# Mutating a nanobody against a DUF4286 domain-containing protein

The target was a DUF4286 domain-containing protein from *Porphyromonas macacae*.

Target sequence: MILYNTSFFIEKSLEQEFIDFYEKHLLSLIQAESLFEKFAMFRITTQHDPEMAGYALHLYVRNREILGEYIERIQPEFAEVLSKRFGERVLSFSTEMEQI

Starting nanobody, numbered sequentially along the chain: QVQLQESGGGSVQAGGSLTLSCAASGYSFRLRIYGWFRQAPGKENEGVAAILVLFNETTYADSVKGRFTISRDNAKDTVYLRMNSLKPEDTAIYYCASRSANPSAGEEYDYWGQGTQVTVSS

Co-folded model of the target and the binder:
């Protein structure tokens, strides 16, 4: 089992707009694909900067071949849609983790 | 859009100290990487230090490590370069630059200040 985490960081003033956008546009991209065993969006609760908000999207995939399909085909569309709406006002990082 | 304005340059004796400031304007200060670069006469532009503002993560060129410190002030949207133990070879025009911290954006700095002169005399 592989966990692919994508963390998002935004100014607090845009937090609700980001959540609404995720629910309206990005969630359907995830749900339309049969690639994931499970997924969830989390709010990052550790406060490093009170003017920022953080979110983590956890995507669980069976193996690297399925993860490769997500990275090559779906993640670019996800990134494009996000960039069109928020531009450089959202920072994202991805981390691949393997279940031990 | 990001605009950058350097200040704090000047002349100092070898062994002295200077602090450069880079005032940023725009709504993305916390989400960017800021770098200090320098260009000495007849030399290529060289990266000196960089900071990922959101996490306060810093990197330094080997030639300045232990002598220079990059920092930020989130209340003033300002990045600093504190330069200690200055040497004549640190003489250069120093530039502040900014780039997206998103890994997918590449490593190219897309906004540049006008530069500030630092002169270190022996």
């Amino acid at each position: 089992m592989i966990l692919y985490n994508t963390s998002f960081f935004i100014e607090k003033s845009l937090e609700q707009e980001f959540i609404d956008f995720y629910e309206k546009h990005l969630l359907s991209l995830i749900q339309a694909e049969s690639l994931f065993e499970k997924f969830a969006m989390f709010r990052i609760t550790t406060q490093h900067d009170p003017e920022m908000a953080g979110y983590a999207l956890h995507l669980y995939v069976r193996n690297r071949e399925i993860l490769g399909e997500y990275i090559e085909r779906i993640q670019p569309e996800f990134a494009e849609v996000l960039s069109k709406r928020f531009g450089e006002r959202v920072l994202s990082f991805s981390t691949e983790m393997e279940q031990i | 859009q990001v605009q950058l304005q350097e200040s704090g340059g000047g002349s100092v004796q070898a062994g002295g100290s200077l602090t450069l400031s880079c005032a940023a304007s725009g709504y993305s200060f916390r989400l960017r990487i800021y770098g200090w670069f320098r260009q000495a006469p007849g030399k290529e532009n060289e990266g000196v230090a960089a900071i990922l503002v959101l996490f306060n993560e810093t990197t330094y060129a080997d030639s300045v490590k232990g002598r220079f410190t990059i920092s930020r002030d989130n209340a003033k949207d300002t990045v600093y370069l504190r330069m200690n133990s200055l040497k004549p070879e640190d003489t250069a025009i120093y530039y502040c630059a900014s780039r997206s911290a998103n890994p997918s954006a590449g490593e190219e700095y897309d906004y540049w200040g006008q530069g500030t002169q630092v002169t270190v005399s022996s």

All structures here were predicted, and every statement about binding was computed from them rather than measured.

## Round 1: Leu52→Pro

Leu52→Pro, in the nanobody's CDR2, was expected to reduce affinity. Neither residue made steady contact with the target, so the contacts did not explain the loss. Proline restricts the backbone and lacks an amide hydrogen, and it may have disturbed the support for this loop.

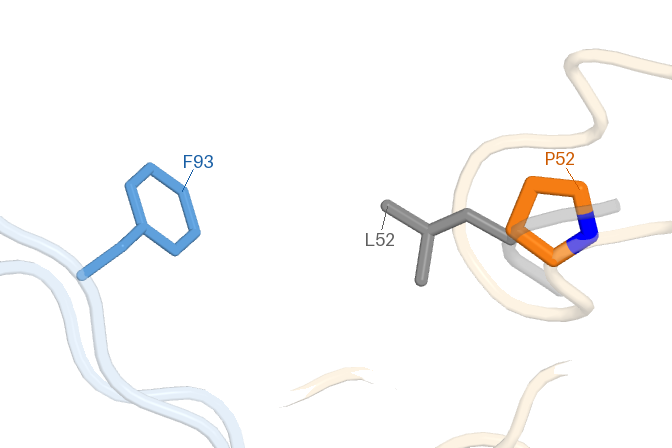
Leu52→Pro is shown with target Phe93, with the old side chain in gray, the new one in orange and target residues in blue. Only one of the repeated predictions is pictured each time, with dashes for its possible hydrogen bonds; the discussion ignores those that don't recur across predictions.

## Round 2: Ser100→His

The CDR3 mutation Ser100→His ranked about level with the parent sequence and was not kept. Serine had made no lasting contact, whereas histidine hydrogen-bonded to the backbone of target Glu88 and lay against Glu88 and Leu91. The added contacts may have only repaid the cost of confining a larger polar side chain.

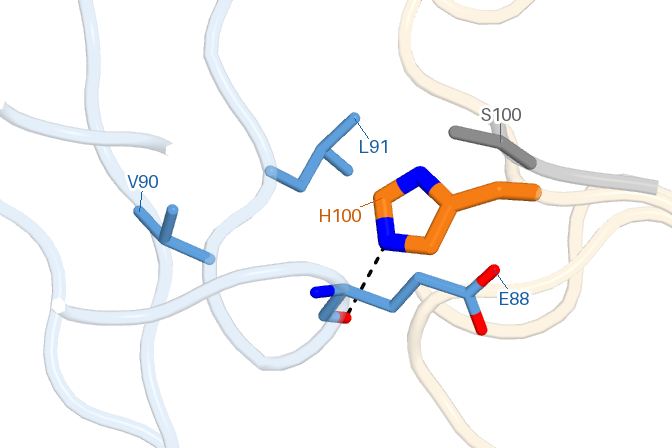
Ser100→His is shown with target Glu88, Val90 and Leu91.

## Round 3: Leu54→Ile

With Leu54→Ile in CDR2, predicted affinity was essentially unchanged, and leucine stayed. Both isomers rested against target Phe9, suggesting that this aromatic surface accepted either branching pattern.

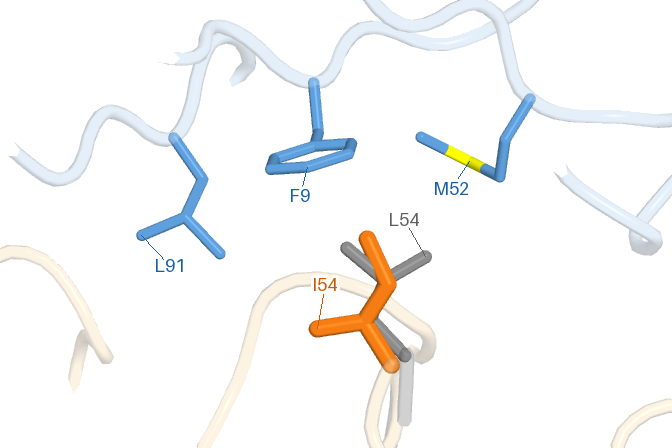
Leu54→Ile is shown with target Phe9, Met52 and Leu91.

## Round 4: Phe55→Tyr, Asn102→Phe and Pro103→Gln

Phe55→Tyr in CDR2, together with Asn102→Phe and Pro103→Gln in CDR3, was strongly disfavored by the calculation. The variant could not be placed reliably on the target.

In the parent sequence, Phe55 had touched target Phe9 and Phe93, and Pro103 had also met Phe93. Asn102 had lain against target Leu91 and hydrogen-bonded to the backbone of Val90 and Ser92, bonds that a phenylalanine side chain cannot form. Any of the three mutations could have contributed.

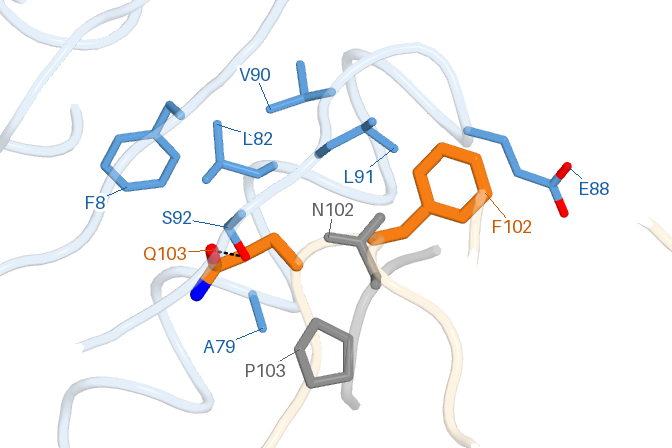
Asn102→Phe and Pro103→Gln are shown with target residues including Glu88, Val90, Leu91 and Ser92.

## Round 5: Asp110→Ala

The calculation was indifferent to Asp110→Ala in CDR3, and the mutation was dropped. Aspartate had placed a negative charge near target Glu88, while alanine made no steady contact. Any repulsion was probably mild, perhaps screened by solvent or offset by the nanobody's Arg32, which paired with the same glutamate.

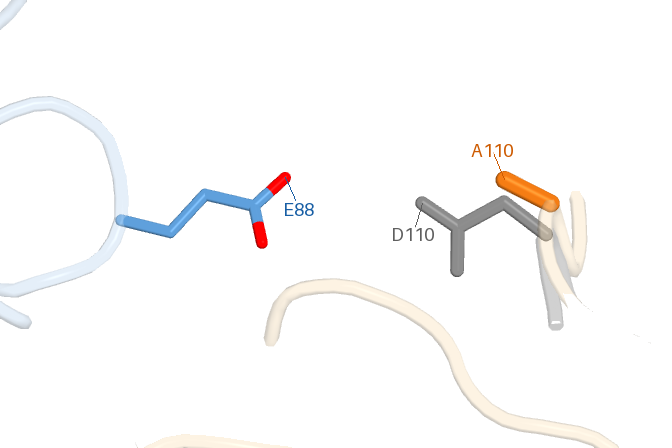
Asp110→Ala is shown with target Glu88.

## Round 6: Leu31→Tyr

Leu31→Tyr, in CDR1, was expected to enhance affinity, and this variant became the parent sequence. Leucine had sat among target Phe9, Met52, Arg89, Val90 and Leu91. Tyrosine gave up Phe9, kept the others and reached Glu11 and Glu88. It also hydrogen-bonded to the Glu11 side chain and to the backbone of Glu11 and Arg89.

Elsewhere on the nanobody, Leu54 gained contact with target Leu91, and Arg30 lost its salt bridge to Glu51. Tyrosine probably suited this site because it could cover nonpolar surface while satisfying nearby polar groups.

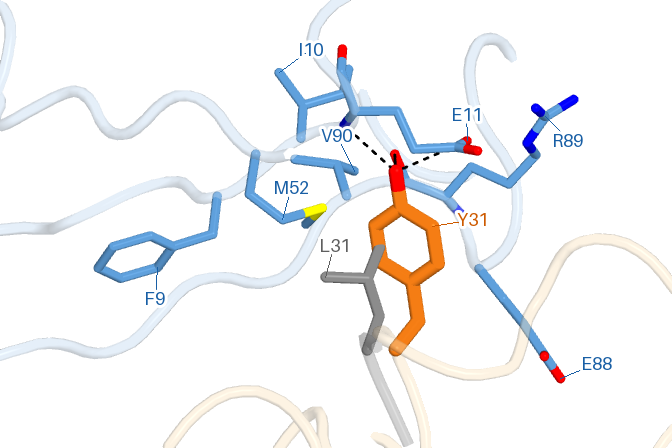
Leu31→Tyr is shown with target residues including Phe9, Glu11, Met52 and Arg89.

## Round 7: Arg30→Gln, Tyr31→Gly and Asn102→Gly

Combining Arg30→Gln and Tyr31→Gly in CDR1 with Asn102→Gly in CDR3 gave what was expected to be a much weaker binder. No dependable binding geometry emerged.

The mutations removed the charge that had paired with target Asp49, the ring that had lain between Glu11 and Arg89, and the amide that had bonded to the backbone of Val90 and Ser92. The glycines may also have loosened both loops, but the individual effects could not be separated.

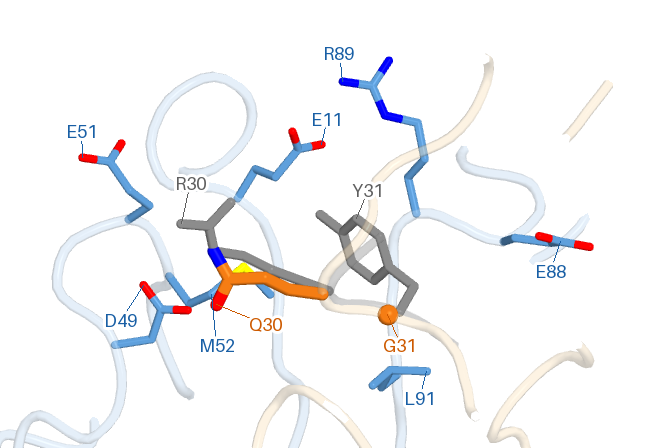
Tyr31→Gly and Arg30→Gln are laid onto the earlier design's pose, with target residues including Glu11, Asp49, Glu51 and Arg89.

## Round 8: Ser28→Gly, Leu54→Ile and Ser100→His

Ser28→Gly in CDR1, Leu54→Ile in CDR2 and Ser100→His in CDR3 together ranked better, and all three joined Tyr31 in the parent sequence. Ser28 had only grazed target Glu88, and glycine made no steady contact. Ile54 retained leucine's contacts with target Phe9, Met52 and Leu91. His100 lay against target Glu88 and bonded to its backbone, while the nanobody's Ala101 lost touch with Leu91.

Ile54 and His100 had each been neutral in the starting design. The gain might have come from glycine's backbone freedom, from the presence of Tyr31 or from the combination, so no single mutation could be credited.

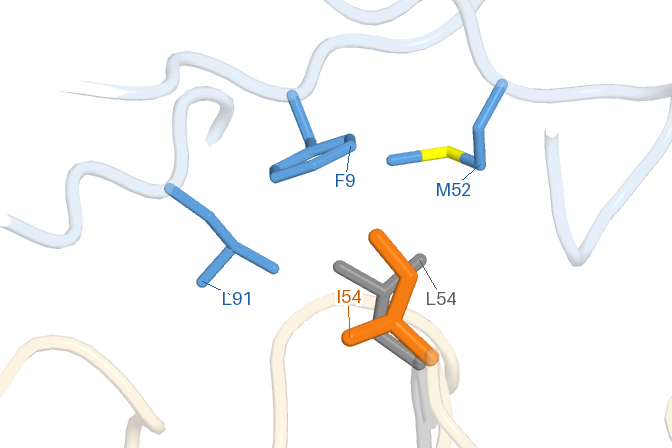
Leu54→Ile is shown with target Phe9, Met52 and Leu91.

## Round 9: Tyr31→Phe

Tyr31→Phe was expected to reduce affinity sharply. Phenylalanine still made broad contact, with target Phe9, Ile10, Glu11, Met52, Arg89 and Leu91, but the hydrogen bonds to the Glu11 and Arg89 backbone disappeared. The nanobody's His100 gained target Leu91, while Phe55 lost its contact with His48 and framework Asn74 lost its hydrogen bond to Asp49.

The two residues differ only by a hydroxyl group. That group therefore appeared to anchor the ring and perhaps to help position the wider interface.

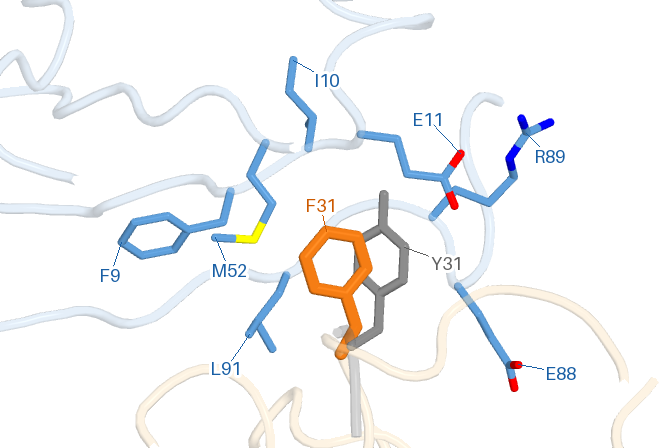
Tyr31→Phe is shown with target residues including Phe9, Ile10, Glu11 and Arg89.

## Round 10: Arg30→Phe

The calculation disfavored Arg30→Phe in CDR1. Arginine in the current parent sequence formed salt bridges with target Asp49 and Glu51 and also lay against Met52. Phenylalanine kept only the Met52 contact. A bulky nonpolar ring was probably a poor neighbor for this acidic loop, since it offered the carboxylates no polar partner.

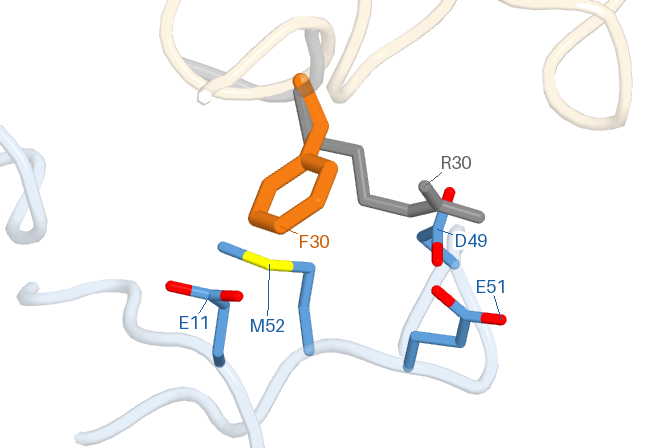
Arg30→Phe is shown with target Glu11, Asp49, Glu51 and Met52.

## Round 11: Tyr31→Gln, Phe55→Tyr and His100→Arg

A variant carrying Tyr31→Gln, Phe55→Tyr and His100→Arg, one in each CDR, ranked far worse. The prediction did not settle on a trustworthy complex.

Glutamine removed the ring that had bridged target Glu11 and Arg89. Tyrosine added a hydroxyl where Phe55 had met target Phe9, His48 and Phe93, and arginine replaced the histidine bonded to the Glu88 backbone. Round 9 made position 31 a plausible cause, although the other mutations could not be cleared.

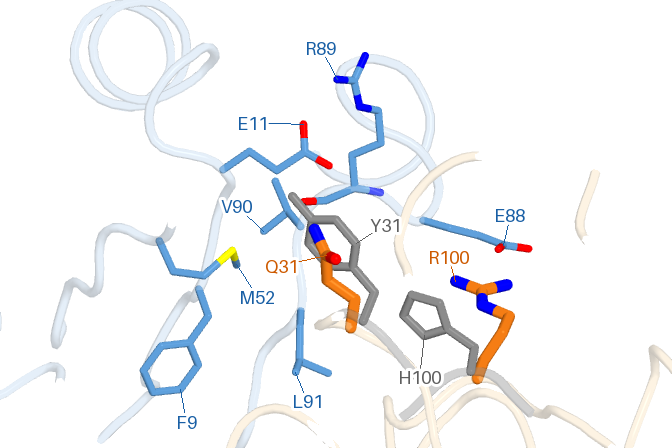
Tyr31→Gln and His100→Arg are shown with target residues including Glu11, Glu88, Arg89 and Leu91.

## Round 12: Arg30→Ser

Arg30→Ser left the ranking about where it was, and arginine was retained. Serine gave up the salt bridges to target Asp49 and Glu51 but hydrogen-bonded to Asp49 and still touched Met52. The nanobody's Arg32 also lost its salt bridge to Glu88.

Set beside round 10, this suggested that position 30 did not require a positive charge. A small polar partner for the acidic loop appeared to be enough.

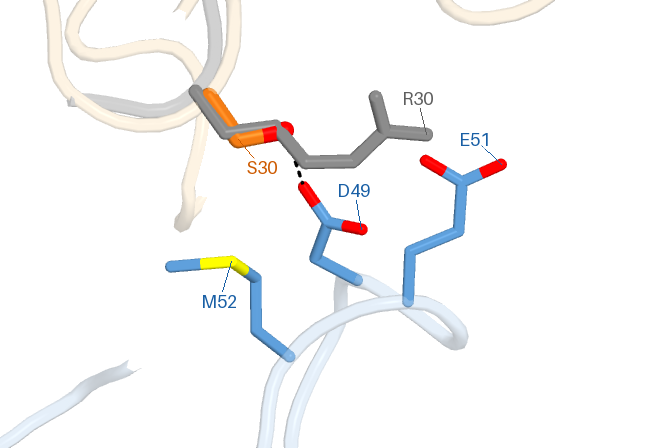
Arg30→Ser is shown with target Asp49, Glu51 and Met52.

## Round 13: Tyr31→Leu

The reversion Tyr31→Leu was expected to yield a far weaker binder. Leucine made none of tyrosine's hydrogen bonds and touched only target Arg89, much less than it had reached in the starting design. The nanobody's His100 and Ala101 gained target Leu91, but Ile54 lost Met52 and Phe55 lost His48.

The mutations from round 8 evidently could not sustain the interface without tyrosine, which may have helped hold CDR2 against the target.

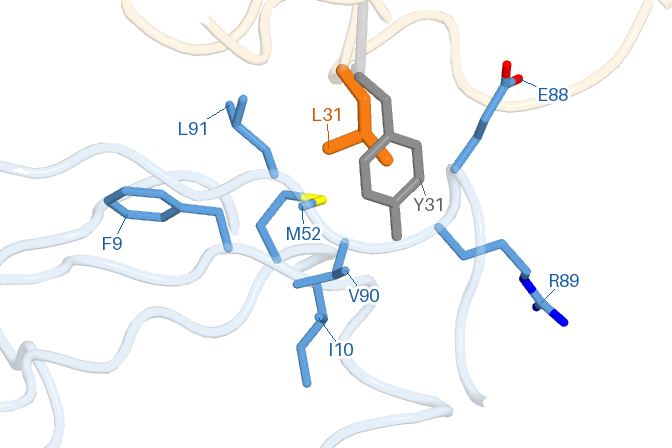
Tyr31→Leu is shown with target residues including Phe9, Met52, Arg89 and Leu91.

## Round 14: Ile54→Pro

Ile54→Pro ranked worse than the parent sequence. Isoleucine had spanned target Phe9, Met52 and Leu91, whereas proline reached only Leu91. The nanobody's Arg30 also packed less closely with target Asp49. Proline probably extended too little to cover the hydrophobic patch that leucine and isoleucine had both served, and it may have strained CDR2.

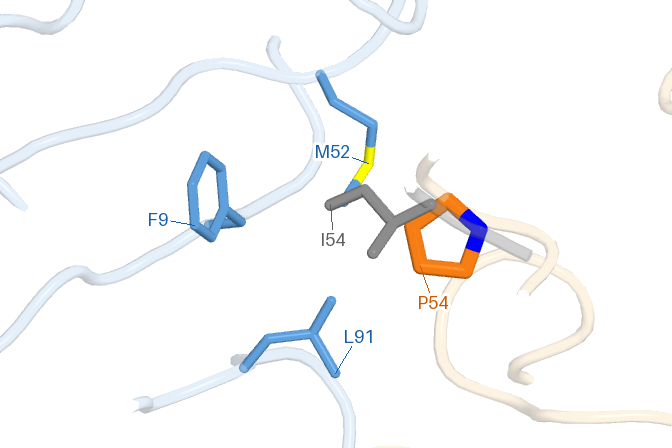
Ile54→Pro is shown with target Phe9, Met52 and Leu91.

## Round 15: Tyr31→Arg

Tyr31→Arg was heavily disfavored by the calculation. Arginine formed a salt bridge with target Glu11, bonded to the Glu88 backbone and lay along Glu88 and Arg89, while the nanobody's Ala101 regained Leu91.

Position 31 nevertheless lost its contacts with target Met52, Val90 and Leu91, along with the backbone bonds to Glu11 and Arg89. Charge pairing apparently could not replace a rigid ring that combined nonpolar contact with well-placed hydrogen bonds.

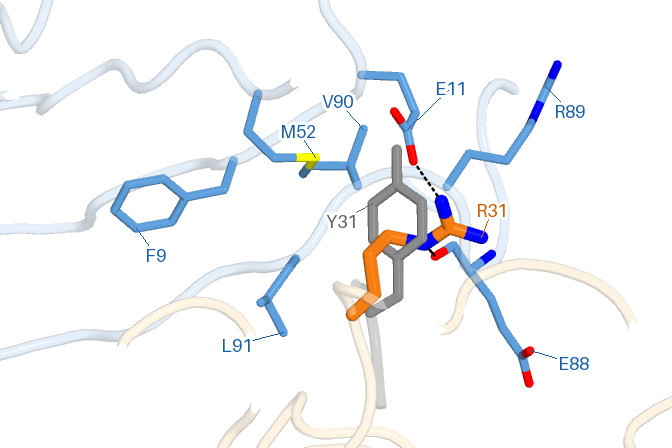
Tyr31→Arg is shown with target residues including Glu11, Met52, Glu88 and Arg89.

## Round 16: Arg32→Lys

Arg32→Lys, in CDR1, made no appreciable difference to predicted affinity and was not adopted. Lysine preserved the salt bridge to target Glu88, so the particular shape of arginine's guanidinium group seemed unnecessary.

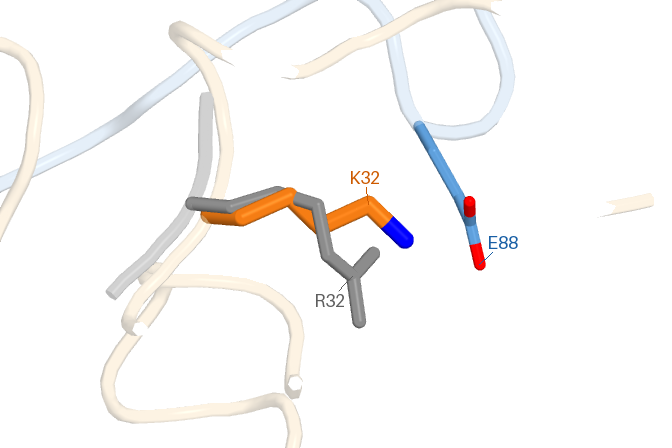
Arg32→Lys is shown with target Glu88.

## Round 17: Tyr31→Ser

A large drop in affinity was expected from Tyr31→Ser. Serine bonded to the backbone of target Glu88 and touched Leu91, as did the nanobody's Ala101, but position 31 no longer reached Glu11, Met52, Arg89 or Val90. Serine supplied a hydroxyl without a ring, the converse of round 9. Together, these results implied that the site needed both.

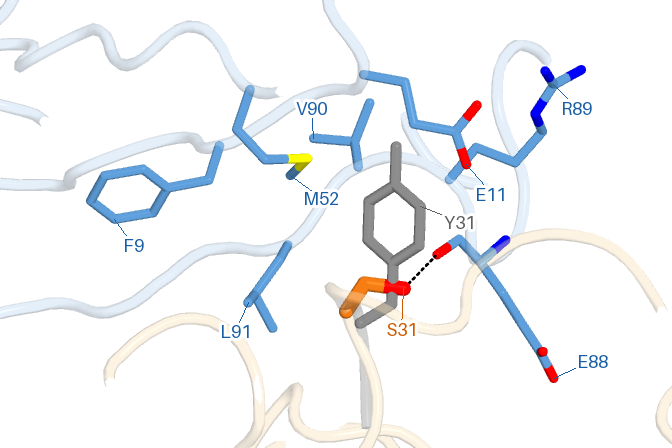
Tyr31→Ser is shown with target residues including Glu11, Glu88, Arg89 and Leu91.

## What the predictions favored

The best design was the one from round 8, carrying Ser28→Gly, Leu31→Tyr, Leu54→Ile and Ser100→His. It ranked far better than the starting nanobody, although its interface was predicted with only moderate confidence.

Final sequence: QVQLQESGGGSVQAGGSLTLSCAASGYGFRYRIYGWFRQAPGKENEGVAAILVIFNETTYADSVKGRFTISRDNAKDTVYLRMNSLKPEDTAIYYCASRHANPSAGEEYDYWGQGTQVTVSS

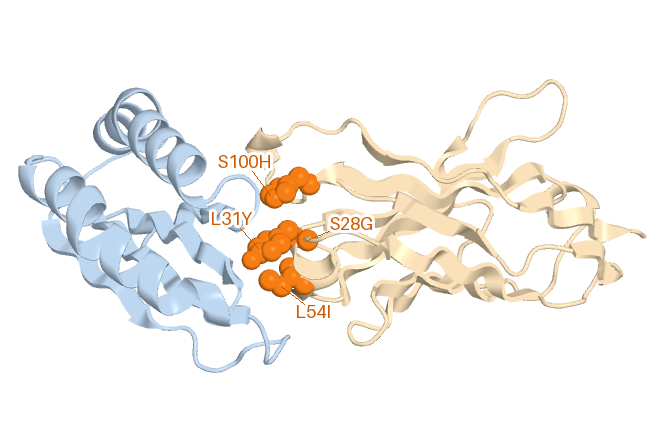
The whole final complex is shown with the target in pale blue, the nanobody in pale orange and the side chains that differ from the start as orange spheres.

Above all, the predictions favored tyrosine at nanobody position 31, lying against target Met52, Val90 and Leu91 and hydrogen-bonding to the backbone of Glu11 and Arg89. At position 54 they favored leucine or isoleucine, covering target Phe9, Met52 and Leu91. Position 30 suited a polar partner for target Asp49, either arginine or serine, and position 32 accepted either arginine or lysine opposite Glu88.

The nanobody's Phe55 and Pro103 covered target Phe93, and Asn102 bonded to the backbone of Val90 and Ser92. These residues were changed only in groups, so retaining them was prudent, though their separate importance was unproven. Gly28 and His100, the latter bonded to the target's Glu88 backbone, were favored only as part of a combination with Ile54.

The substitutions to avoid, by these predictions, were phenylalanine, leucine, arginine or serine at nanobody position 31, phenylalanine at position 30, and proline at position 52 or 54. Overall, the modelled site favored a binder that covered its hydrophobic strand residues while hydrogen-bonding to the neighboring backbone.